# Substitutions in a nanobody against methylated-DNA--protein-cysteine methyltransferase

The surface this nanobody covered was a patch of helices and flanking loops, where exposed aromatic side chains and a methionine lay beside positively charged arginines and lysines. It belonged to methylated-DNA--protein-cysteine methyltransferase, a DNA repair protein. All structures and binding effects here were computed rather than measured, so they may be mistaken.

Target sequence: MKHFYEKVYEITRQVPAGKVTTYGLIARSIGSPQSARMVGWALNAKKAWLDGIPAHRVVNRKGLLTGSKYFPGNSMAELLENEGIEIDNNQIIDLDKHLWDPSQF

Starting nanobody: EVQLLESGGGEVQPGGSLRLSCAASGFTFSSYLMSWYRQAPGKQREWVSIISSSGITLYAESVKGRFTISRDNAKNTLYLQMSSLRAEDTAVYYCARPTNTDDFDPDDTDNDYWGQGTLVTVKP

Predicted structure:
């Protein structure tokens, strides 16, 4: 049986470079639609980014980089910008353009 | 009206145990995520643990293996069993019901429902 955090990590690994998803979309895709806050805390875990989980590609439903304080320095925004995603005031510009919904493949 | 009432705090020796309770009223308790936070003197409030309506649990790294969150939906009560307590666990502990469960924003907790807190003091 897979634990909640393993399901979150599996989905997060699938987010392509240049795309993002949201905590809520991951929560829905794993059958726990009211668990977006838990998804965020699972991705905050030191193990996630030590294992190479692209947690920088998960943002809140408004495109805000609400997880950024759990990355060294300003690296969440820098990683996204290196992938071609514009950030202004800690928020993705044109979120819909970059959105990847795990339930839609 | 949502009400959350913590109890069970007190003084304890290092290595000791305490069980915190949070009596909830004014909402369908069994349908909501519930969480514990703590605030040490002079520090920002920090997340401790969260439990889903179905009983899935997550813990902050600093308490994992020592603290157990649980809920009794028949009694509308949230619990935090704390063991192997350390001086750095000294804080006011808060029961919370997160709002906006569709999203994650660790800085946006002002709109969450909060209890008044219960003080846990681990003697040096």
């Amino acid at each position: 049986m897979k634990h909640f955090y393993e399901k979150v990590y599996e989905i997060t690994r699938q987010v392509p470079a240049g795309k993002v998803t949201t905590y809520g979309l991951i929560a829905r895709s794993i059958g726990s639609p009211q668990s977006a806050r838990m998804v965020g805390w699972a991705l905050n875990a030191k193990k996630a980014w030590l294992d190479g989980i692209p947690a920088h590609r998960v943002v809140n439903r408004k495109g805000l980089l609400t997880g950024s304080k759990y990355f060294p320095g300003n690296s969440m925004a820098e990683l996204l910008e290196n992938e071609g995603i514009e950030i202004d005031n800690n928020q993705i510009i044109d979120l819909d353009k970059h959105l990847w919904d795990p339930s839609q493949f | 009206e949502v009400q959350l009432l913590e109890s069970g705090g007190g003084e304890v020796q290092p290595g000791g145990s305490l069980r915190l309770s949070c009596a909830a009223s004014g909402f369908t308790f069994s349908s909501y995520l519930m969480s514990w936070y703590r605030q040490a003197p002079g520090k920002q409030r920090e997340w401790v643990s969260i439990i889903s309506s179905s009983g899935i649990t997550l813990y902050a790294e600093s308490v994992k293996g020592r603290f157990t969150i649980s809920r009794d939906n028949a009694k509308n009560t949230l619990y935090l069993q704390m063991s192997s307590l350390r001086a750095e666990d000294t804080a006011v502990y808060y029961c919370a019901r997160p709002t906006n469960t569709d999203d994650f924003d660790p800085d946006d907790t002002d709109n969450d429902y909060w209890g008044q807190g219960t003080l846990v003091t681990v003697k040096p």

In the starting model, the nanobody's first two binding loops, CDR1 and CDR2, met the target around M38, while CDR3 reached across target R37, R61 and T66. Each mutant was built on the best design so far, the incumbent, and compared with it. Substitutions always refer to the nanobody, and target residues are labelled as such.

## L33→F + N100→D

The mutant with L33→F in CDR1 and N100→D in CDR3 ranked lower than the starting design. L33 had packed against target M38, while N100 had only grazed target R37 and R61. The mutant could not be placed reliably on the target, so its contacts were unknown. The larger ring may have crowded the interface, but its effect could not be separated from that of the added charge.

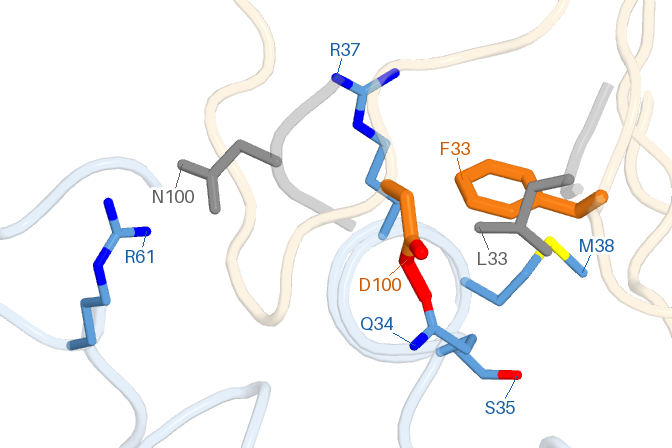
L33→F + N100→D near target Q34, S35, R37, M38 and R61, with old side chains in gray, new ones in orange and target residues in blue. Here and below, any dashes link polar atoms that lie close in one sampled model; some don't hold up in repeat predictions, and the text doesn't count them.

## L58→N

On its own, L58→N in CDR2 was predicted to weaken binding. The leucine had rested on a hydrophobic patch formed by target F4, M38, W41 and A42, and with asparagine no dependable pose emerged. The two side chains are similar in size, so the likely problem was polarity: an amide gives up favorable contacts with water and gains little from a greasy surface.

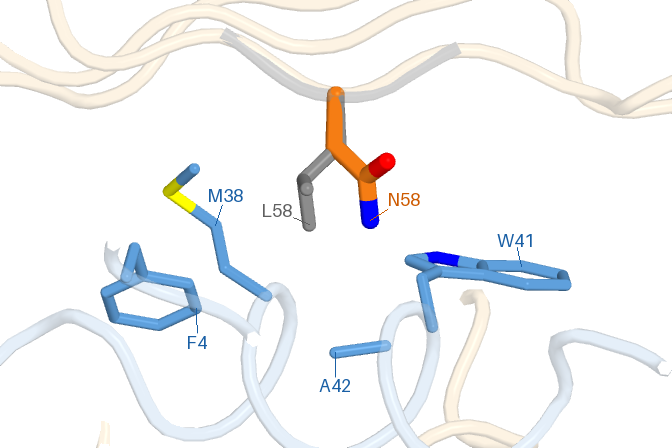
L58→N overlaid on the earlier design's pose, beside target F4, M38, W41 and A42.

## L33→E

L33→E scored above the starting design and was carried forward. This CDR1 position traded packing on target M38 for a salt bridge with target R37, and in CDR3, F104 gained a contact with target N44. Glutamate probably suited the spot because it could reach a positive charge that leucine had no way to complement.

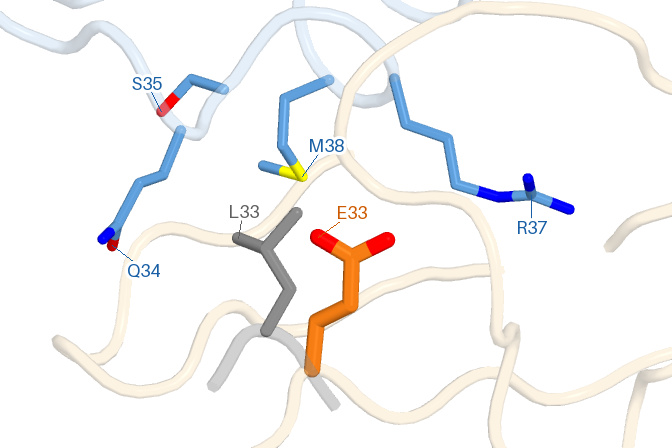
L33→E with target Q34, S35, R37 and M38.

## S52→N + N100→D

Together, S52→N in CDR2 and N100→D in CDR3 outperformed the incumbent in silico, and both were kept alongside E33. Asparagine preserved the serine's packing on target M38 and added a hydrogen bond to target S35. Position 100 lost a backbone hydrogen bond to target R37 and was left without a persistent contact. The longer polar side chain at 52 offered one explanation, and extra negative charge near a basic surface offered another, but neither was tested alone.

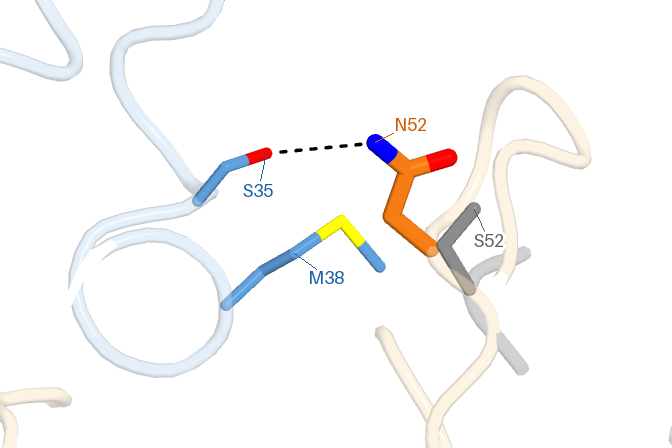
S52→N beside target S35 and M38.

## I56→P + L58→N

The CDR2 pair I56→P + L58→N ranked far lower than the incumbent. I56 had covered target F4 and M38, and L58 had covered target M38, W41 and A42. No trustworthy pose was found for the mutant. It plausibly lost much of this hydrophobic cover, and proline may also have distorted the loop's backbone.

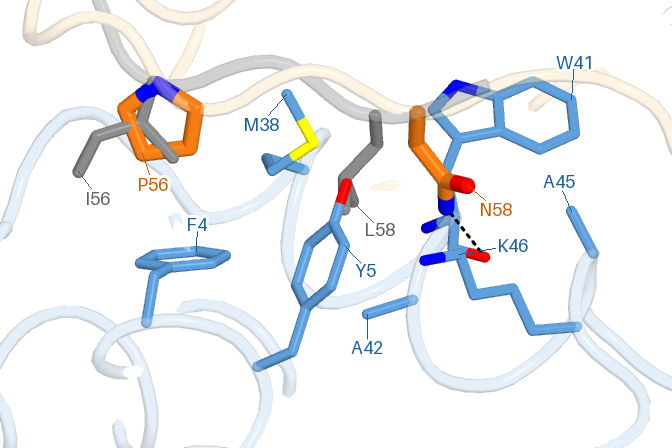
I56→P + L58→N among target residues including F4, M38, W41 and A42.

## F104→L + P106→N

A large loss of binding was predicted for F104→L + P106→N in CDR3. F104 had packed against target Y23, R37, G40, W41 and N44, with its backbone hydrogen bonded to target T66, and P106 had lain against target W41, T66 and Y70. In the mutant the pose shifted, leaving L104 just brushing target A36 and N106 brushing target A36 and R37.

D103 also lost its packing on target N60 and R61, and new hydrogen bonds from D105 to the target backbone did not make up the difference. The aromatic ring and rigid proline probably helped seat the whole loop, although their separate shares were unknown.

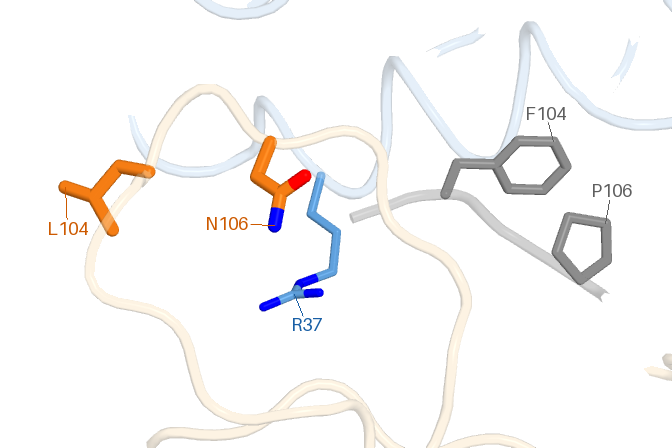
F104→L + P106→N near target R37, with the old binder superimposed on the new pose.

## E33→F + D103→E

Combining E33→F in CDR1 with D103→E in CDR3 gave a mutant that scored far below the incumbent. In that incumbent, E33 made only glancing contact with target Q34, S35, R37 and M38. D103 was much more engaged, packing on target N60 and R61, forming a salt bridge with that arginine and hydrogen bonding to its backbone. The mutant had no reliable pose. Glutamate's extra methylene could have spoiled this geometry despite preserving the charge, though phenylalanine at 33 was also a suspect.

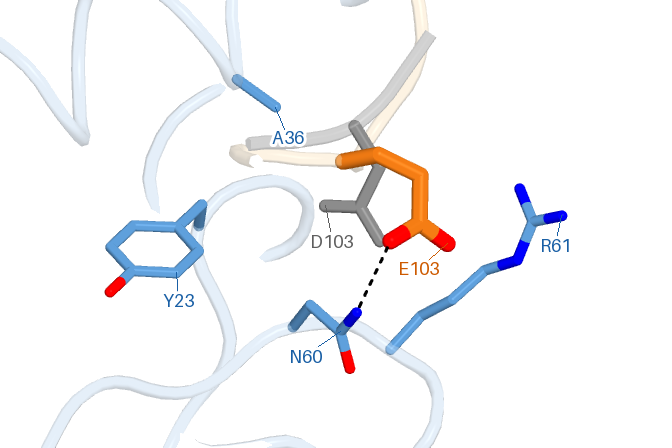
D103→E with target Y23, A36, N60 and R61.

## I50→T + F104→L

I50→T in CDR2 plus F104→L in CDR3 underperformed by a wide margin in silico. I50 had packed on target R37, M38 and W41, and F104 had also touched that arginine and tryptophan. The prediction did not settle on a convincing complex. Shrinking two side chains that met the same target helix may have left it poorly covered.

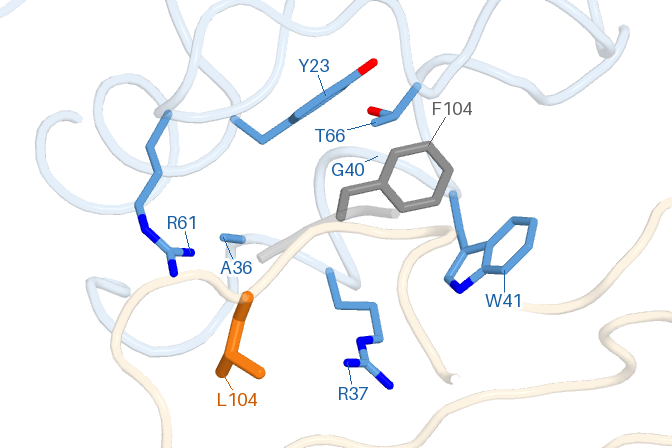
F104→L overlaid on the earlier design's pose, with target Y23, R37, G40, W41 and T66 among the residues drawn.

## E33→L + F104→Y

E33→L + F104→Y was predicted to weaken binding greatly. The restored CDR1 leucine packed on target M38 again. In CDR3, tyrosine kept most of the phenylalanine's contacts and hydrogen bonded to target N44. Elsewhere, D102 gained a salt bridge with target R61, while P106 lost its packing on target W41.

These contacts did not explain so large a drop. Undoing the favorable L33→E probably contributed, and fitting a hydroxyl into a closely packed site may have carried its own cost.

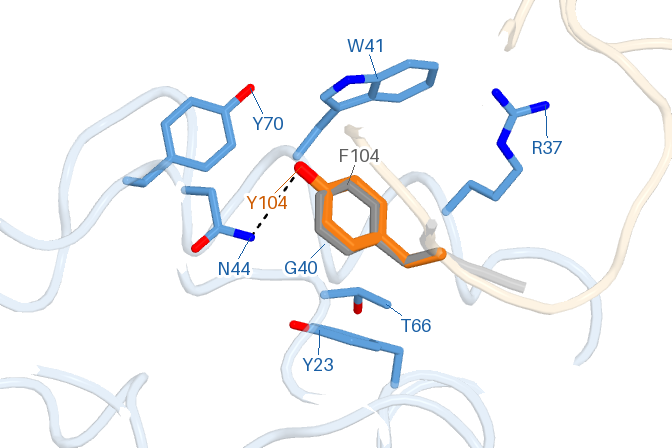
F104→Y amid target Y23, R37, G40, W41, N44, T66 and Y70.

## L58→E + T101→H

With L58→E in CDR2 and T101→H in CDR3, the design ranked much lower. Position 58 left target M38 and A42, instead hydrogen bonding to target Y5 and lying against target W41, A45 and K46. Histidine, like the threonine before it, hardly reached target R61, and P106 came away from target T66 and Y70. The likeliest reading was that a charged side chain made a poor replacement for leucine on the hydrophobic patch, though histidine could not be cleared.

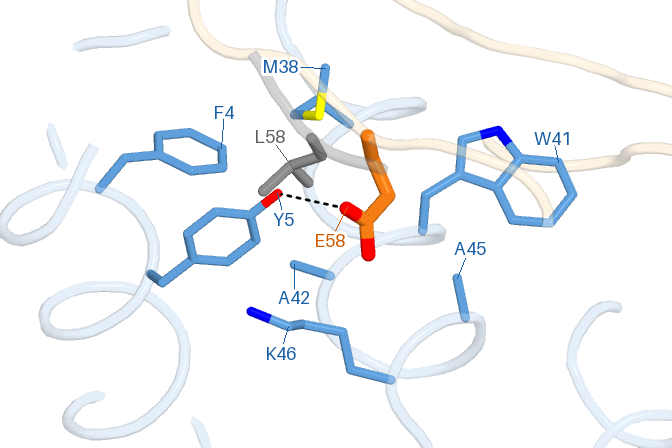
L58→E with target F4, Y5, M38, W41, A42, A45 and K46.

## N52→Y + D105→N

The mutant carrying N52→Y in CDR2 and D105→N in CDR3 scored far below the incumbent. N52 had hydrogen bonded to target S35 and touched target M38, while D105 had rested on target T66. Without a credible pose, the new contacts could not be read. Tyrosine may have been too bulky where serine and asparagine had fitted, and removing a negative charge may have reduced attraction to the basic surface.

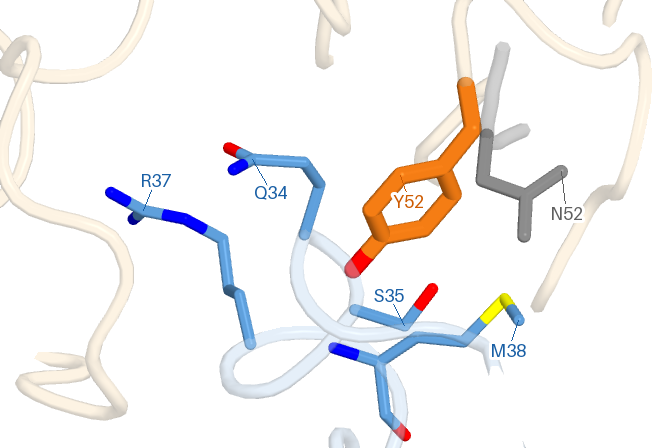
N52→Y near target Q34, S35, R37 and M38.

## F29→I + E33→P

In CDR1, F29→I + E33→P heavily underperformed the incumbent in silico. Neither residue at 29 made a lasting target contact, and position 33 went from skimming target Q34, S35, R37 and M38 to skimming only the arginine. The contacts therefore explained little. F29 usually points inward in nanobodies and proline restricts the backbone, so a change in loop shape was possible, in addition to the lost charge.

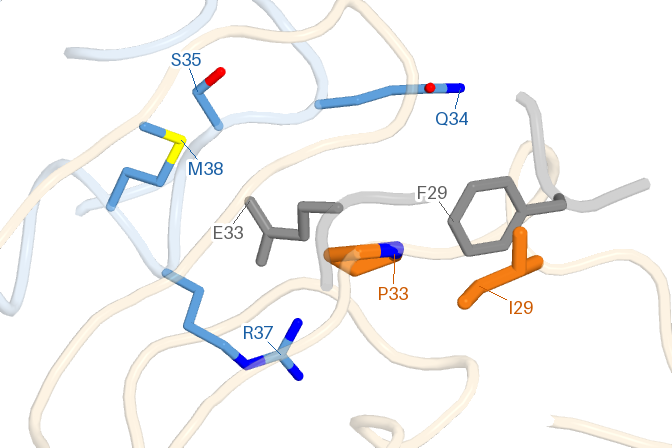
F29→I + E33→P with target Q34, S35, R37 and M38.

## N52→T + L58→I

Much weaker binding was predicted for N52→T + L58→I in CDR2. Threonine packed on target W41, giving up the asparagine's contacts with target S35 and M38. Isoleucine kept target W41 but exchanged target M38 and A42 for A45 and Y70. The losses spread, as I50 left target M38, I56 left target F4 and P106 left target T66.

Both new side chains branch next to the backbone, which may have altered how the loop sat. Preserving polarity at 52 and hydrophobicity at 58 was not enough.

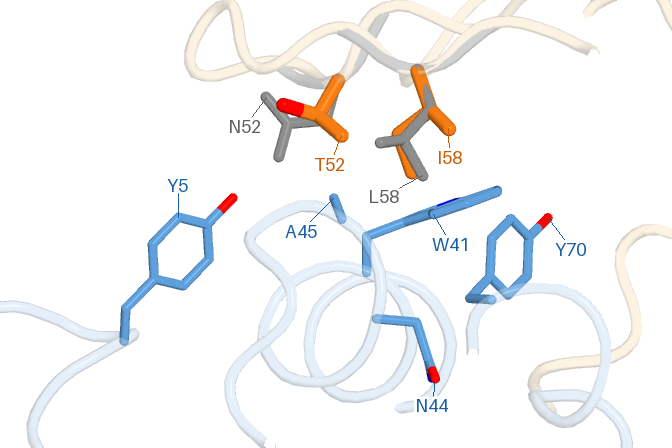
N52→T + L58→I with target Y5, W41, N44, A45 and Y70, the old binder superimposed on the new pose.

## T57→I + L58→S

The neighboring CDR2 substitutions T57→I + L58→S ranked lower than the incumbent. Position 57 stayed peripheral, grazing target M38 before and target Y5 and M38 afterward. Serine hydrogen bonded to target Y5 but lost the leucine's packing on target M38, W41 and A42. Binder E33 and E61 gained contacts with target R37 and K46, respectively, but these apparently did not repay the loss of hydrophobic cover.

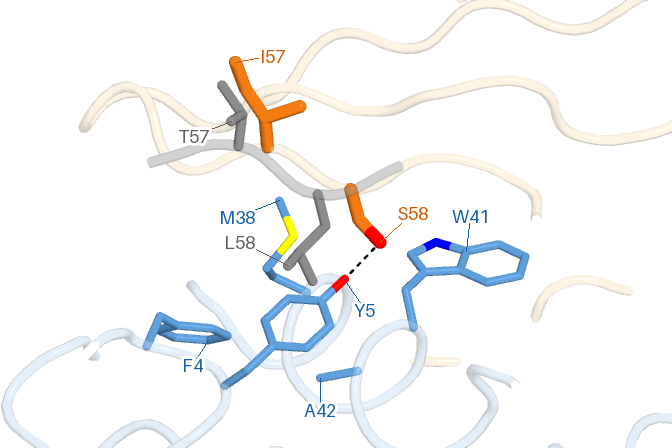
T57→I + L58→S beside target F4, Y5, M38, W41 and A42.

## S53→Q + T101→V

S53→Q in CDR2 with T101→V in CDR3 was predicted to strengthen binding, and this mutant became the incumbent. Position 53 had no consistent target contact before or after. T101 had lightly touched target R61, whereas V101 made a backbone hydrogen bond to target R37. Valine's side chain cannot form such a bond, so any benefit was probably indirect, through the loop's conformation. A contribution from Q53 could not be excluded.

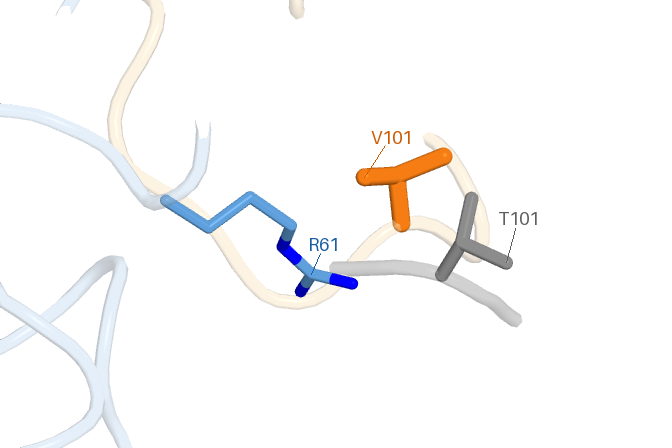
T101→V beside target R61.

## L58→N + T99→D

Pairing L58→N in CDR2 with T99→D in CDR3 produced a design that scored far below the new incumbent. Asparagine replaced packing on target F4, M38, W41 and A42 with a hydrogen bond to the tryptophan's backbone. T99 had bonded through its own backbone to target R37, which D99 scarcely touched despite its opposite charge. P106 also lost target Y70. New contacts from T57, V101 and D103 did not compensate, and the earlier result for L58→N alone suggested that it caused at least part of the drop.

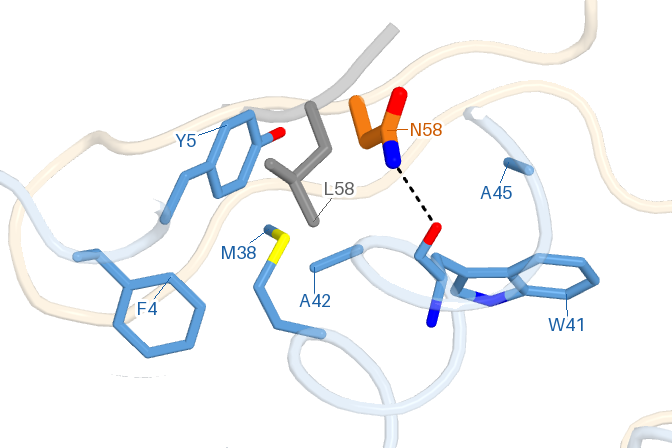
L58→N with target F4, Y5, M38, W41, A42 and A45.

## D102→Y

The single CDR3 substitution D102→Y ranked far lower than the incumbent. Aspartate had packed on target Q34 and A36 and hydrogen bonded to the alanine's backbone. Tyrosine instead lay against target P33 and Q34, hydrogen bonding to the latter. Farther away, W47 lost target A45 and F104 lost target N44. Target A36 sat at the start of a helix, where exposed backbone NH groups favor a short, negative side chain, so tyrosine probably removed a well-matched anchor.

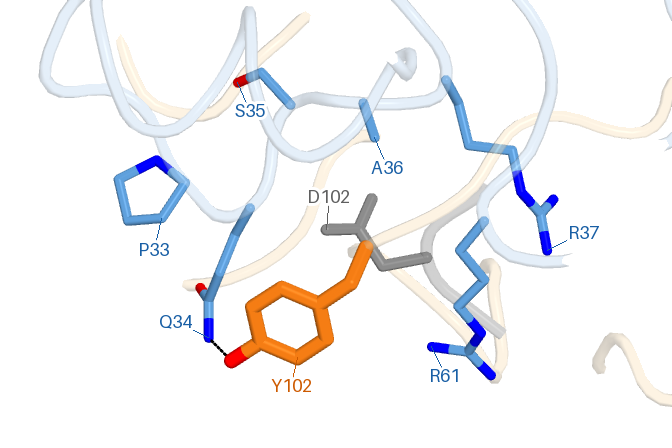
D102→Y near target P33, Q34, S35, A36, R37 and R61.

## The resulting design and the target's preferences

The best design overall carried L33→E + S52→N + S53→Q + N100→D + T101→V. It ranked far higher than the start, and its interface was predicted with confidence.

Final nanobody: EVQLLESGGGEVQPGGSLRLSCAASGFTFSSYEMSWYRQAPGKQREWVSIINQSGITLYAESVKGRFTISRDNAKNTLYLQMSSLRAEDTAVYYCARPTDVDDFDPDDTDNDYWGQGTLVTVKP

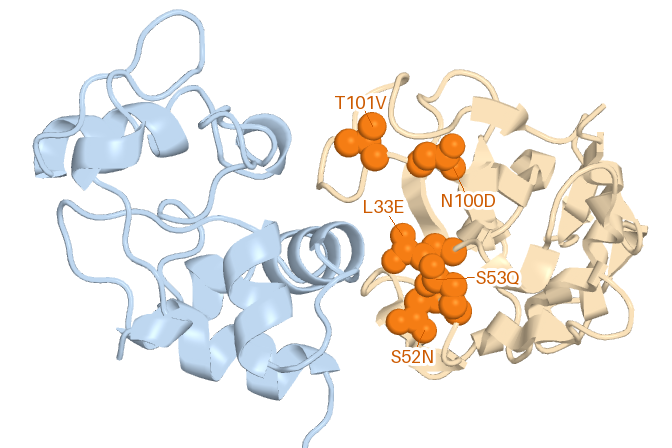
The whole final complex, with the target in pale blue, the binder in pale orange and side chains that differ from the start as orange spheres.

The predictions favored hydrophobic cover over target F4, M38, W41 and A42, supplied by binder W47, I50, I56 and L58. Every mutant that replaced L58 ranked lower, although only asparagine was tested alone. In CDR3, they favored phenylalanine at 104 against target Y23, G40, W41 and N44, and proline at 106 against target W41, T66, K69 and Y70, on the evidence of paired substitutions.

Around that core, the models preferred acidic side chains: E33 and D110 paired with target R37, D103 with target R61, and D102 with the backbone of target A36. Glutamate at 33 and aspartate at 102 each had support from a single substitution. Asparagine at 52 and backbone hydrogen bonds from positions 99 and 101 to target R37 completed the favored arrangement.

The clearest things to avoid were a polar residue at 58 and tyrosine at 102. With less certainty about individual causes, the predictions also disfavored aromatic rings at 33 or 52, proline at 33 or 56, and even conservative replacements at 58, 103 or 104.